Mutating a nanobody against a Flavobacterium SMI1/KNR4 family protein

The target is an SMI1/KNR4 family protein from Flavobacterium.

Target sequence: MKYKFYKEVIEDLVTLGIMPEEKKYQIIFRFGDSGWTPQKAQEIIDGVEKNKTLAADKDPYVWGNEDITVFANKNGVLLIDKMAMRAKQDVEPLELSHQEFYAFMQDFKKFIEENH

Starting nanobody (each chain is numbered sequentially): DVQLVESGGGSVQAGGSLRLSCAASGKTFGIDAMGWFRQAPGKEREGVAAGVVFVDYTYYADSVKGRFTVSLDNAENTVYLQMNSLKPEDTALYYCAAALNYRSRGWRPDDVDYWGQGTQVTVSS

Every structure and every effect on binding described here is a computed prediction, not a measurement.

1. The first round makes Tyr102→Asp in the nanobody's CDR3. The tyrosine rests against the target's Leu78, and its backbone hydrogen-bonds to the target's Asn73. The variant scores far below the starting design, which remains the running best. No reliable binding mode emerges, but a short, charged side chain is probably a poor substitute for a ring beside a leucine.

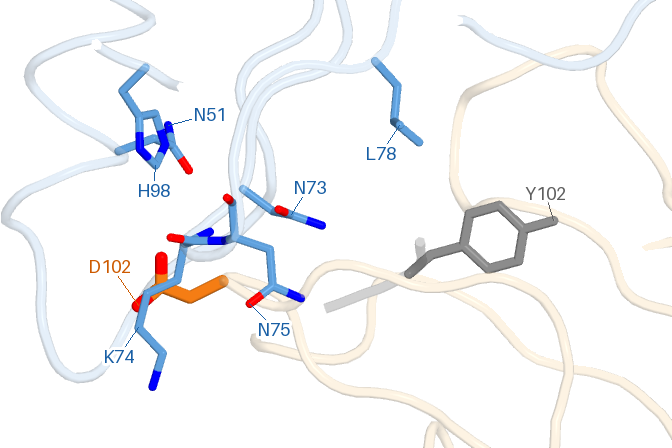
Tyr102→Asp overlaid on the earlier pose near target Asn73 and Leu78, with the old side chain gray, the new one orange and target residues blue. In every panel, a dashed line is a polar contact in that particular model; a bond that most other predictions lack is treated as absent in the text.

2. Next comes Gly30→Tyr/Arg103→Tyr. Gly30, in CDR1, only grazes target Lys58 and Asp59, while Arg103, in CDR3, lies against target Asn75 and forms a salt bridge with Glu95. The pair is predicted to impair binding severely and is dropped. The complex becomes too uncertain to read. Losing the charge pair could be responsible, as could putting a ring where glycine was.

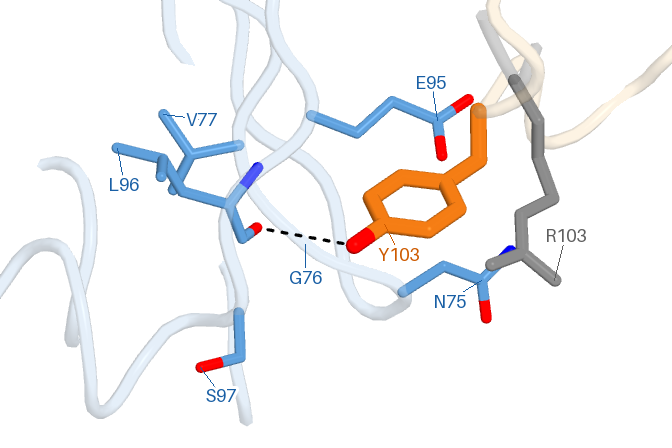
Arg103→Tyr with target Asn75 and Glu95.

3. Ser104→Ala removes a hydroxyl from CDR3. The serine touches target Pro93 and hydrogen-bonds to its backbone, while its own backbone bonds to Glu95. The modelled interaction gets stronger, and Ala104 enters the running best. Alanine gives up the bond to Pro93 but keeps the other contacts. A hydroxyl must shed water to bind, so this one may not have repaid that cost.

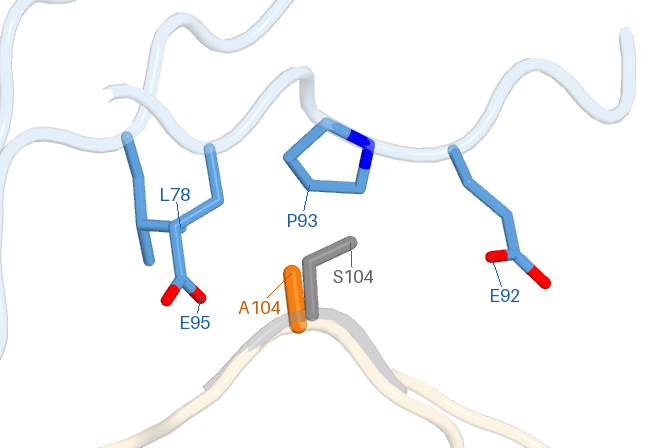
Ser104→Ala beside target Leu78, Pro93 and Glu95.

4. Val53→Leu/Tyr57→Asp changes CDR2. Val53 just brushes target Phe71, whereas Tyr57 covers target Ile80 and Pro93. This design scores far below the running best and is discarded. It has no dependable pose to inspect. Placing a carboxylate against a nonpolar patch is the likelier problem, though the leucine cannot be cleared.

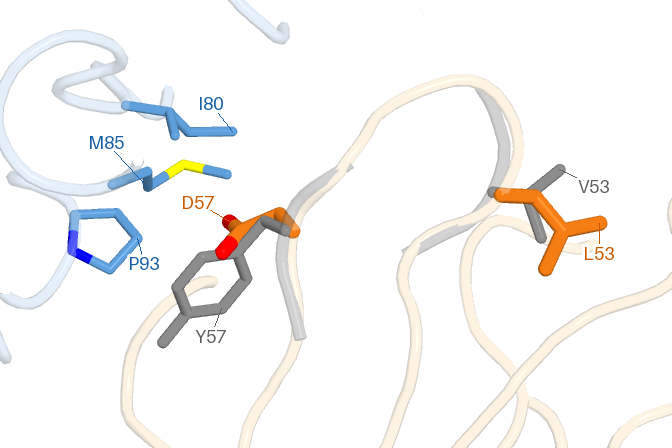
Val53→Leu/Tyr57→Asp superimposed on the earlier pose, with target Ile80, Met85 and Pro93.

5. This round tries Leu100→Asp/Ala104→Tyr in CDR3. Leu100 has no consistent contact with the target, and Ala104 meets target Pro93 and, through its backbone, Glu95. The mutations are predicted to weaken binding, so neither is kept. Asp100 stays clear of the target. Tyr104 reaches target Leu78 and Glu92 and hydrogen-bonds to the latter, but the backbone bond to Glu95 goes, and the nanobody's Asn101 and Arg103 lose some packing. The ring may displace the loop, or Asp100 may alter its shape.

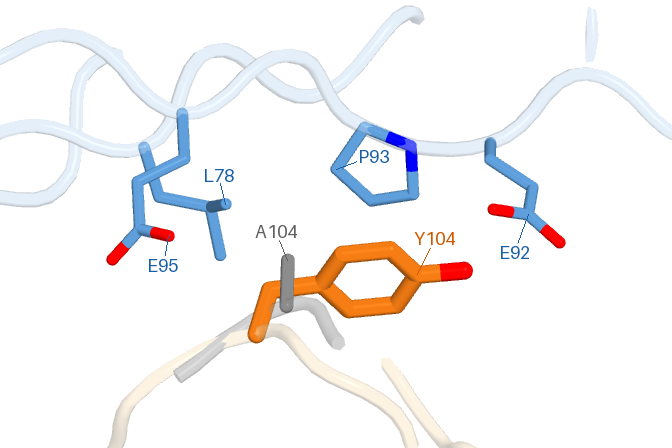
Ala104→Tyr among target Leu78, Glu92, Pro93 and Glu95.

6. Phe54→Asn replaces a CDR2 ring that sits against target Asp59 and Pro60. Predicted binding is essentially unchanged, and the running best keeps phenylalanine. Asparagine makes only a glancing contact with target Val62, while the nanobody's Val55 picks up target Thr69. Either the ring contributes little or the new contact compensates.

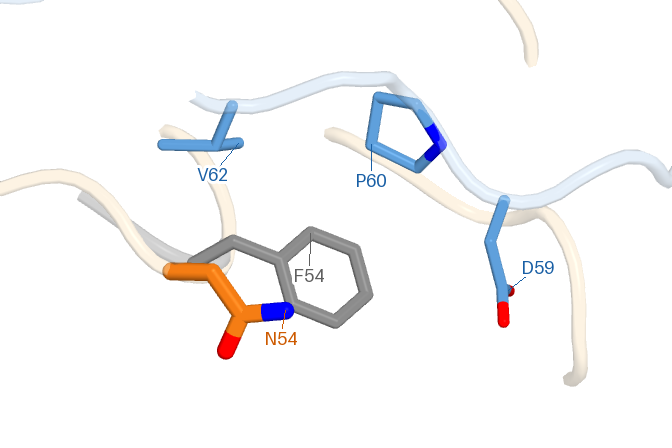
Phe54→Asn near target Asp59, Pro60 and Val62.

7. Val52→Trp/Tyr57→Trp enlarges two CDR2 residues, the first touching target Phe71 and the second Ile80 and Pro93. The modelled interaction gets much weaker, and the running best stands. The nanobody can no longer be placed with confidence. Tryptophan suits nonpolar surfaces in principle, but one or both may be too bulky here.

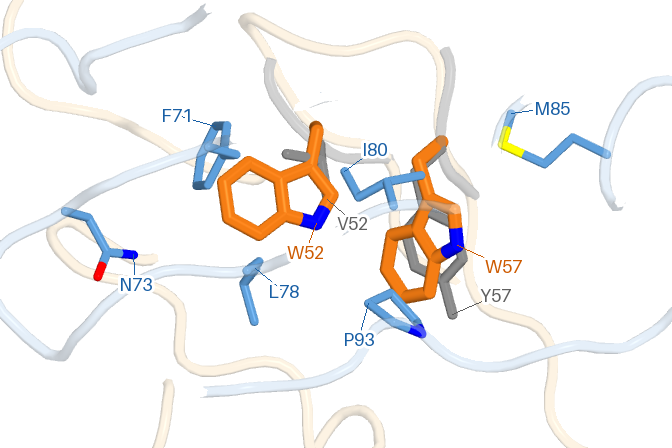
Val52→Trp/Tyr57→Trp laid over the earlier pose, with target Phe71, Ile80 and Pro93.

8. In Phe54→Leu/Tyr102→Leu, both rings give way to a branched aliphatic chain. Phe54 contacts target Asp59 and Pro60, and Tyr102 contacts Leu78 and Asn73. The result scores far below the running best and is set aside. Leu54 shifts to target Val62, the nanobody's Val55 leaves Phe71, and Leu102 retains the tyrosine's partners. These contacts do not explain so large a drop, but the tolerance of position 54 in round 6 points suspicion at position 102.

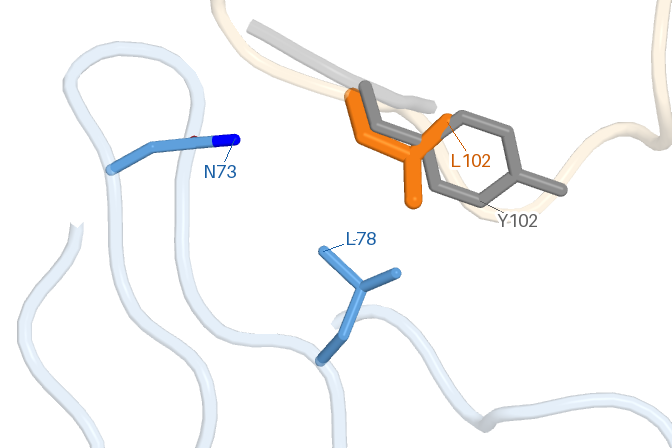
Tyr102→Leu with target Asn73 and Leu78.

9. Phe29→Gly/Phe54→Tyr removes a CDR1 ring that leans on target Asp57 and adds a hydroxyl to the ring beside target Asp59 and Pro60. Together they are predicted to improve binding, and both join the running best. Tyr54 keeps its packing and hydrogen-bonds to Asp59, while Gly29 hardly reaches Asp57. In CDR3, Ala104 gains target Leu78 and Asn101 loses packing against Asn75. The new bond may help, as may a more flexible CDR1, but the two cannot be separated.

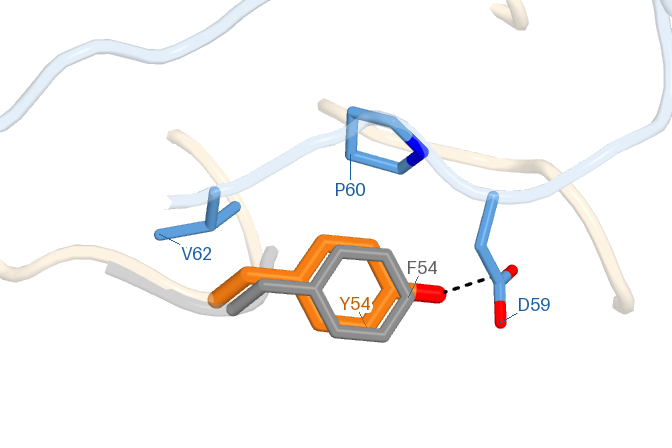
Phe54→Tyr beside target Asp59, Pro60 and Val62.

10. Asn101→Pro alters a CDR3 residue that touches target Asn73 and Lys74, bonds to the backbone of Lys74, and uses its own backbone to bond to Asn75. Predicted binding weakens sharply, so asparagine stays. Proline merely rests against Asn75, and the neighboring Tyr102 loses its bond to Asn73. With no side-chain amide, no backbone NH and a constrained geometry, proline probably cannot sustain this polar network.

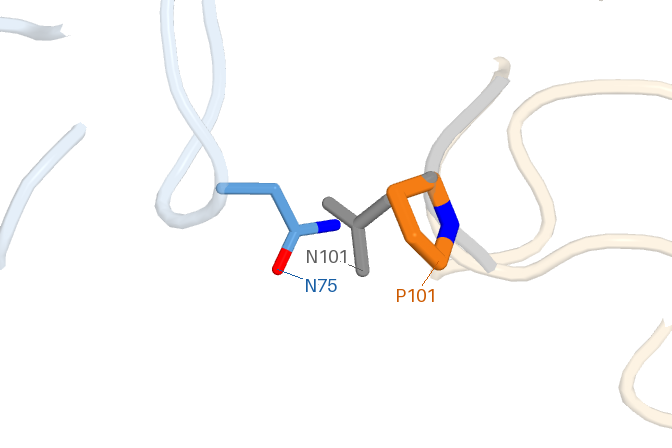
Asn101→Pro near target Asn75, with the old nanobody overlaid on the new pose.

11. Val52→Leu/Tyr54→Leu returns to CDR2, where Val52 meets target Phe71 and Tyr54 lies against Asp59 and Pro60, hydrogen-bonding to the aspartate. The variant scores above the running best and replaces it. Leu52 holds on to Phe71. Leu54 gives up the hydrogen bond but spans target Asp59, Pro60 and Val62, and the nanobody's Val53 now reaches Pro60. A better nonpolar fit seems to outweigh contacts lost at target Ile80 and Leu78, though neither leucine can take sole credit.

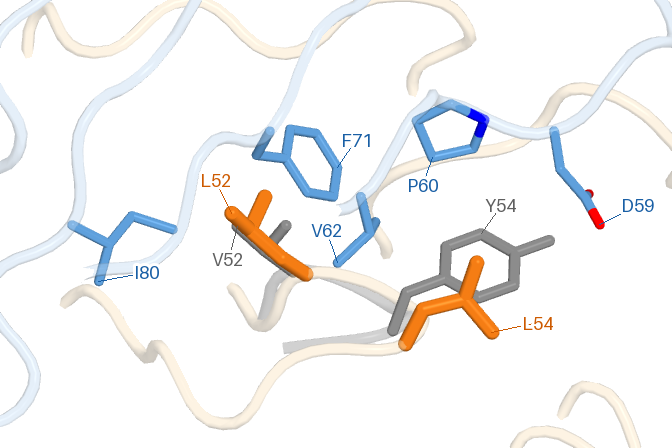
Val52→Leu/Tyr54→Leu against target Asp59, Pro60, Val62 and Phe71.

12. Tyr57→Trp/Tyr102→Lys replaces the tyrosine over target Ile80 and Pro93 and the one beside Leu78 and Asn73. The combination is predicted to impair binding greatly and is not carried forward. No trustworthy complex is obtained. Extra bulk at 57 and a charge beside the target's leucine are both plausible causes, consistent with earlier rounds.

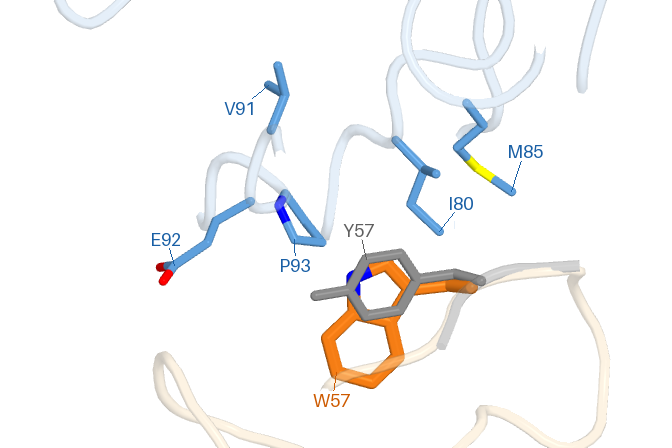
Tyr57→Trp superimposed on the earlier pose, near target Ile80, Met85 and Pro93.

13. The mutations here are Asp56→Glu/Asn101→Tyr. Asp56, in CDR2, skims target Met85, and Asn101 touches target Asn73, Lys74 and Asn75, hydrogen-bonding to the last two. The modelled interaction gets weaker, leaving the running best unchanged. Glu56 remains peripheral. Tyr101 touches the same residues without the hydrogen bonds, and Tyr102 loses its bond to Asn73. As with proline, contact alone appears not to replace asparagine's bonding.

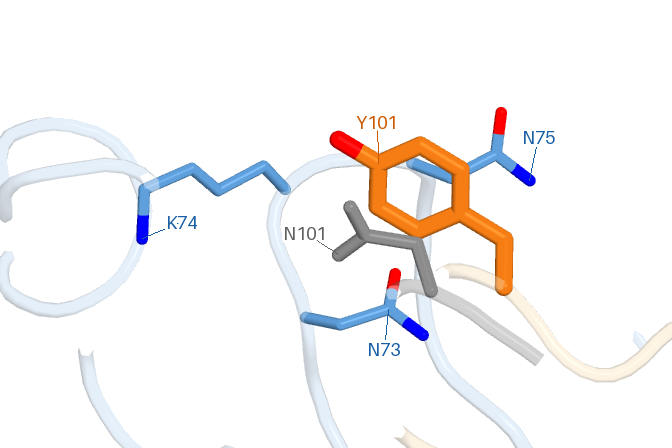
Asn101→Tyr with target Asn73, Lys74 and Asn75.

14. Arg103→Val/Ala104→Gly shortens neighboring CDR3 residues. Arg103 contacts target Asn75 and pairs with Glu95, while Ala104 touches Pro93 and bonds to Glu95 through its backbone. The design scores far below the running best and is abandoned. Val103 meets target Asn75 and Gly76, and Gly104 only brushes Leu78 and Glu95. Losing both the salt bridge and the backbone bond probably loosens this end of the loop.

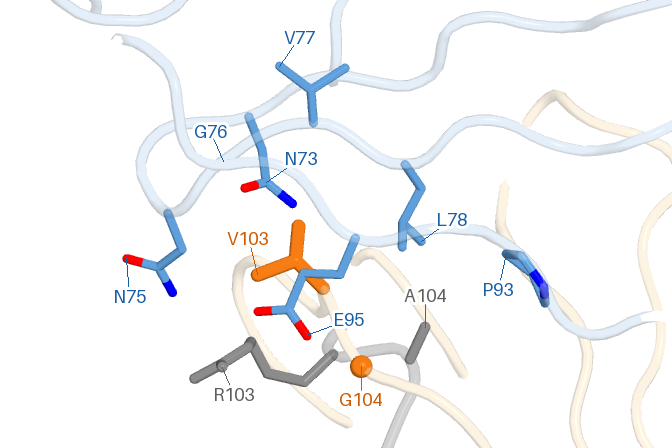
Arg103→Val/Ala104→Gly near target Asn75, Gly76, Pro93 and Glu95.

15. Tyr102→Trp/Ala104→Tyr adds bulk to CDR3, where Tyr102 contacts target Leu78 and Asn73, and Ala104 contacts Pro93 and Glu95. Binding is predicted to weaken greatly, and both mutations are dropped. Trp102 keeps the backbone bond to Asn73 but leaves Leu78. Tyr104 moves off Pro93 toward target Phe71, Asn73 and Leu78, adding a hydrogen bond to Asn73. The larger rings may be competing for the same space.

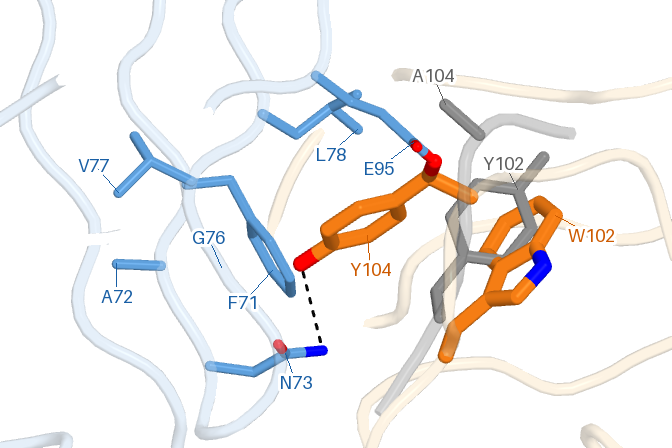
Tyr102→Trp/Ala104→Tyr with target Phe71, Asn73, Leu78 and Glu95.

16. Arg103→Ile changes only the CDR3 residue that lies along target Asn75 and forms the salt bridge with Glu95. The modelled interaction becomes far weaker, so arginine is retained. Isoleucine nestles among target residues including Phe71, Val77 and Leu78, but the salt bridge is gone, Tyr102 leaves Leu78, and Ala104 loses Pro93 and Glu95. Arginine probably supplies both a complementary charge and the right placement of its neighbors.

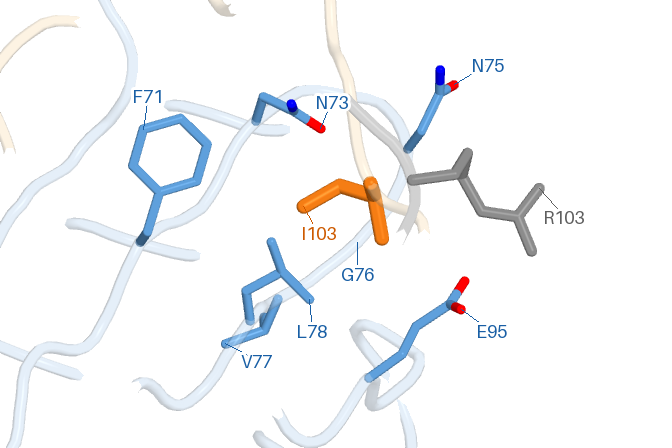
Arg103→Ile among target Phe71, Asn75, Val77, Leu78 and Glu95.

17. Gly30→Arg adds a side chain in CDR1, where the glycine now makes a backbone-to-backbone hydrogen bond with target Asp57. This variant scores below the running best, which keeps glycine. Arg30 lies along target Ala56, Asp57 and Lys58 and bonds to the backbones of Ala56 and Lys58. However, the original bond disappears, and the nanobody's Asp32 and Val53 both leave target Pro60. The long side chain may gain its contacts by pushing the loops apart.

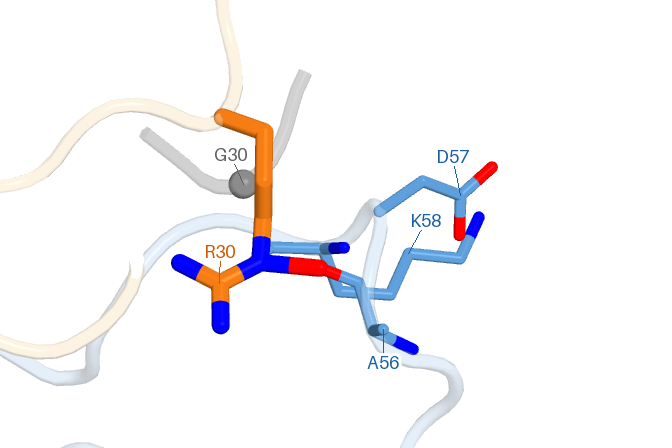
Gly30→Arg beside target Ala56, Asp57 and Lys58.

18. Asp56→Met/Arg103→Tyr replaces the CDR2 aspartate at the fringe of target Met85 and the arginine that meets Asn75 and Glu95. The pair is predicted to impair binding heavily and is not adopted. Met56 still makes little contact. Tyr103 spreads over target Asn75 to Leu78 and bonds to the backbones of Leu96 and Ser97, but the salt bridge goes, as do Ala104's contact with Pro93 and Gly30's bond to Asp57. As with isoleucine, broader contact seems not to make up for the arginine.

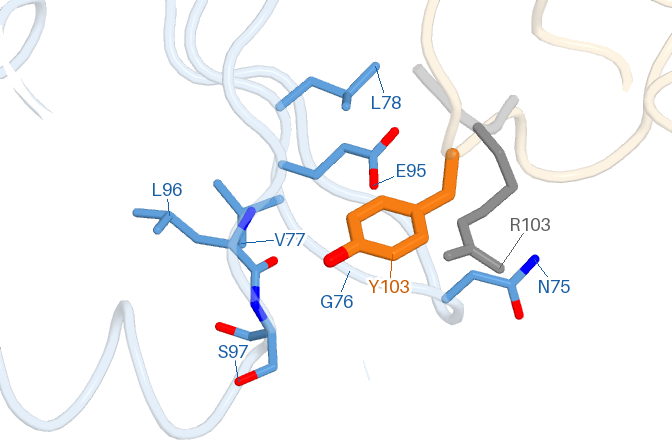
Arg103→Tyr with target Asn75, Leu78, Glu95, Leu96 and Ser97.

The best design overall comes from round 11 and carries Phe29→Gly/Val52→Leu/Phe54→Leu/Ser104→Ala. It scores far above the starting nanobody, and its interface is predicted with confidence.

Final sequence: DVQLVESGGGSVQAGGSLRLSCAASGKTGGIDAMGWFRQAPGKEREGVAAGLVLVDYTYYADSVKGRFTVSLDNAENTVYLQMNSLKPEDTALYYCAAALNYRARGWRPDDVDYWGQGTQVTVSS

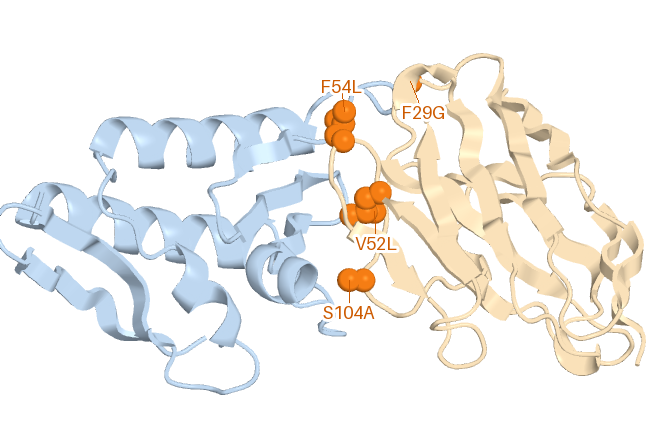
The final complex, with the target pale blue, the nanobody pale orange and side chains that differ from the start as orange spheres.

For this target, the predictions favor a precisely bonded CDR3. That means asparagine at 101 to bond with target Lys74 and Asn75, tyrosine at 102 against Leu78, arginine at 103 to pair with Glu95, and a small alanine at 104 against Pro93. Every variant altering 101, 102 or 103 scores lower, and each position has a single mutation showing this.

In CDR2, the predictions favor moderately sized nonpolar side chains, with leucines at 52 and 54 covering target Phe71, Pro60 and Val62. Position 54 is the most tolerant. Tyr57, over target Ile80 and Pro93, looks worth keeping, although it is only ever changed alongside another residue. In CDR1, glycine at 30 is preferred, bonding through its backbone to target Asp57. The nanobody's Asp32 bonds to target Asn73 and its framework Lys65 pairs with target Asp90, but neither is tested.

The predictions argue against charges beside the target's nonpolar patches, proline at 101, and any loss of Arg103. Tryptophan at 52, 57 or 102 and tyrosine at 104 also fare poorly, though always in paired mutations. Above all, they disfavor side chains that add contacts of their own while dislodging those of their neighbors.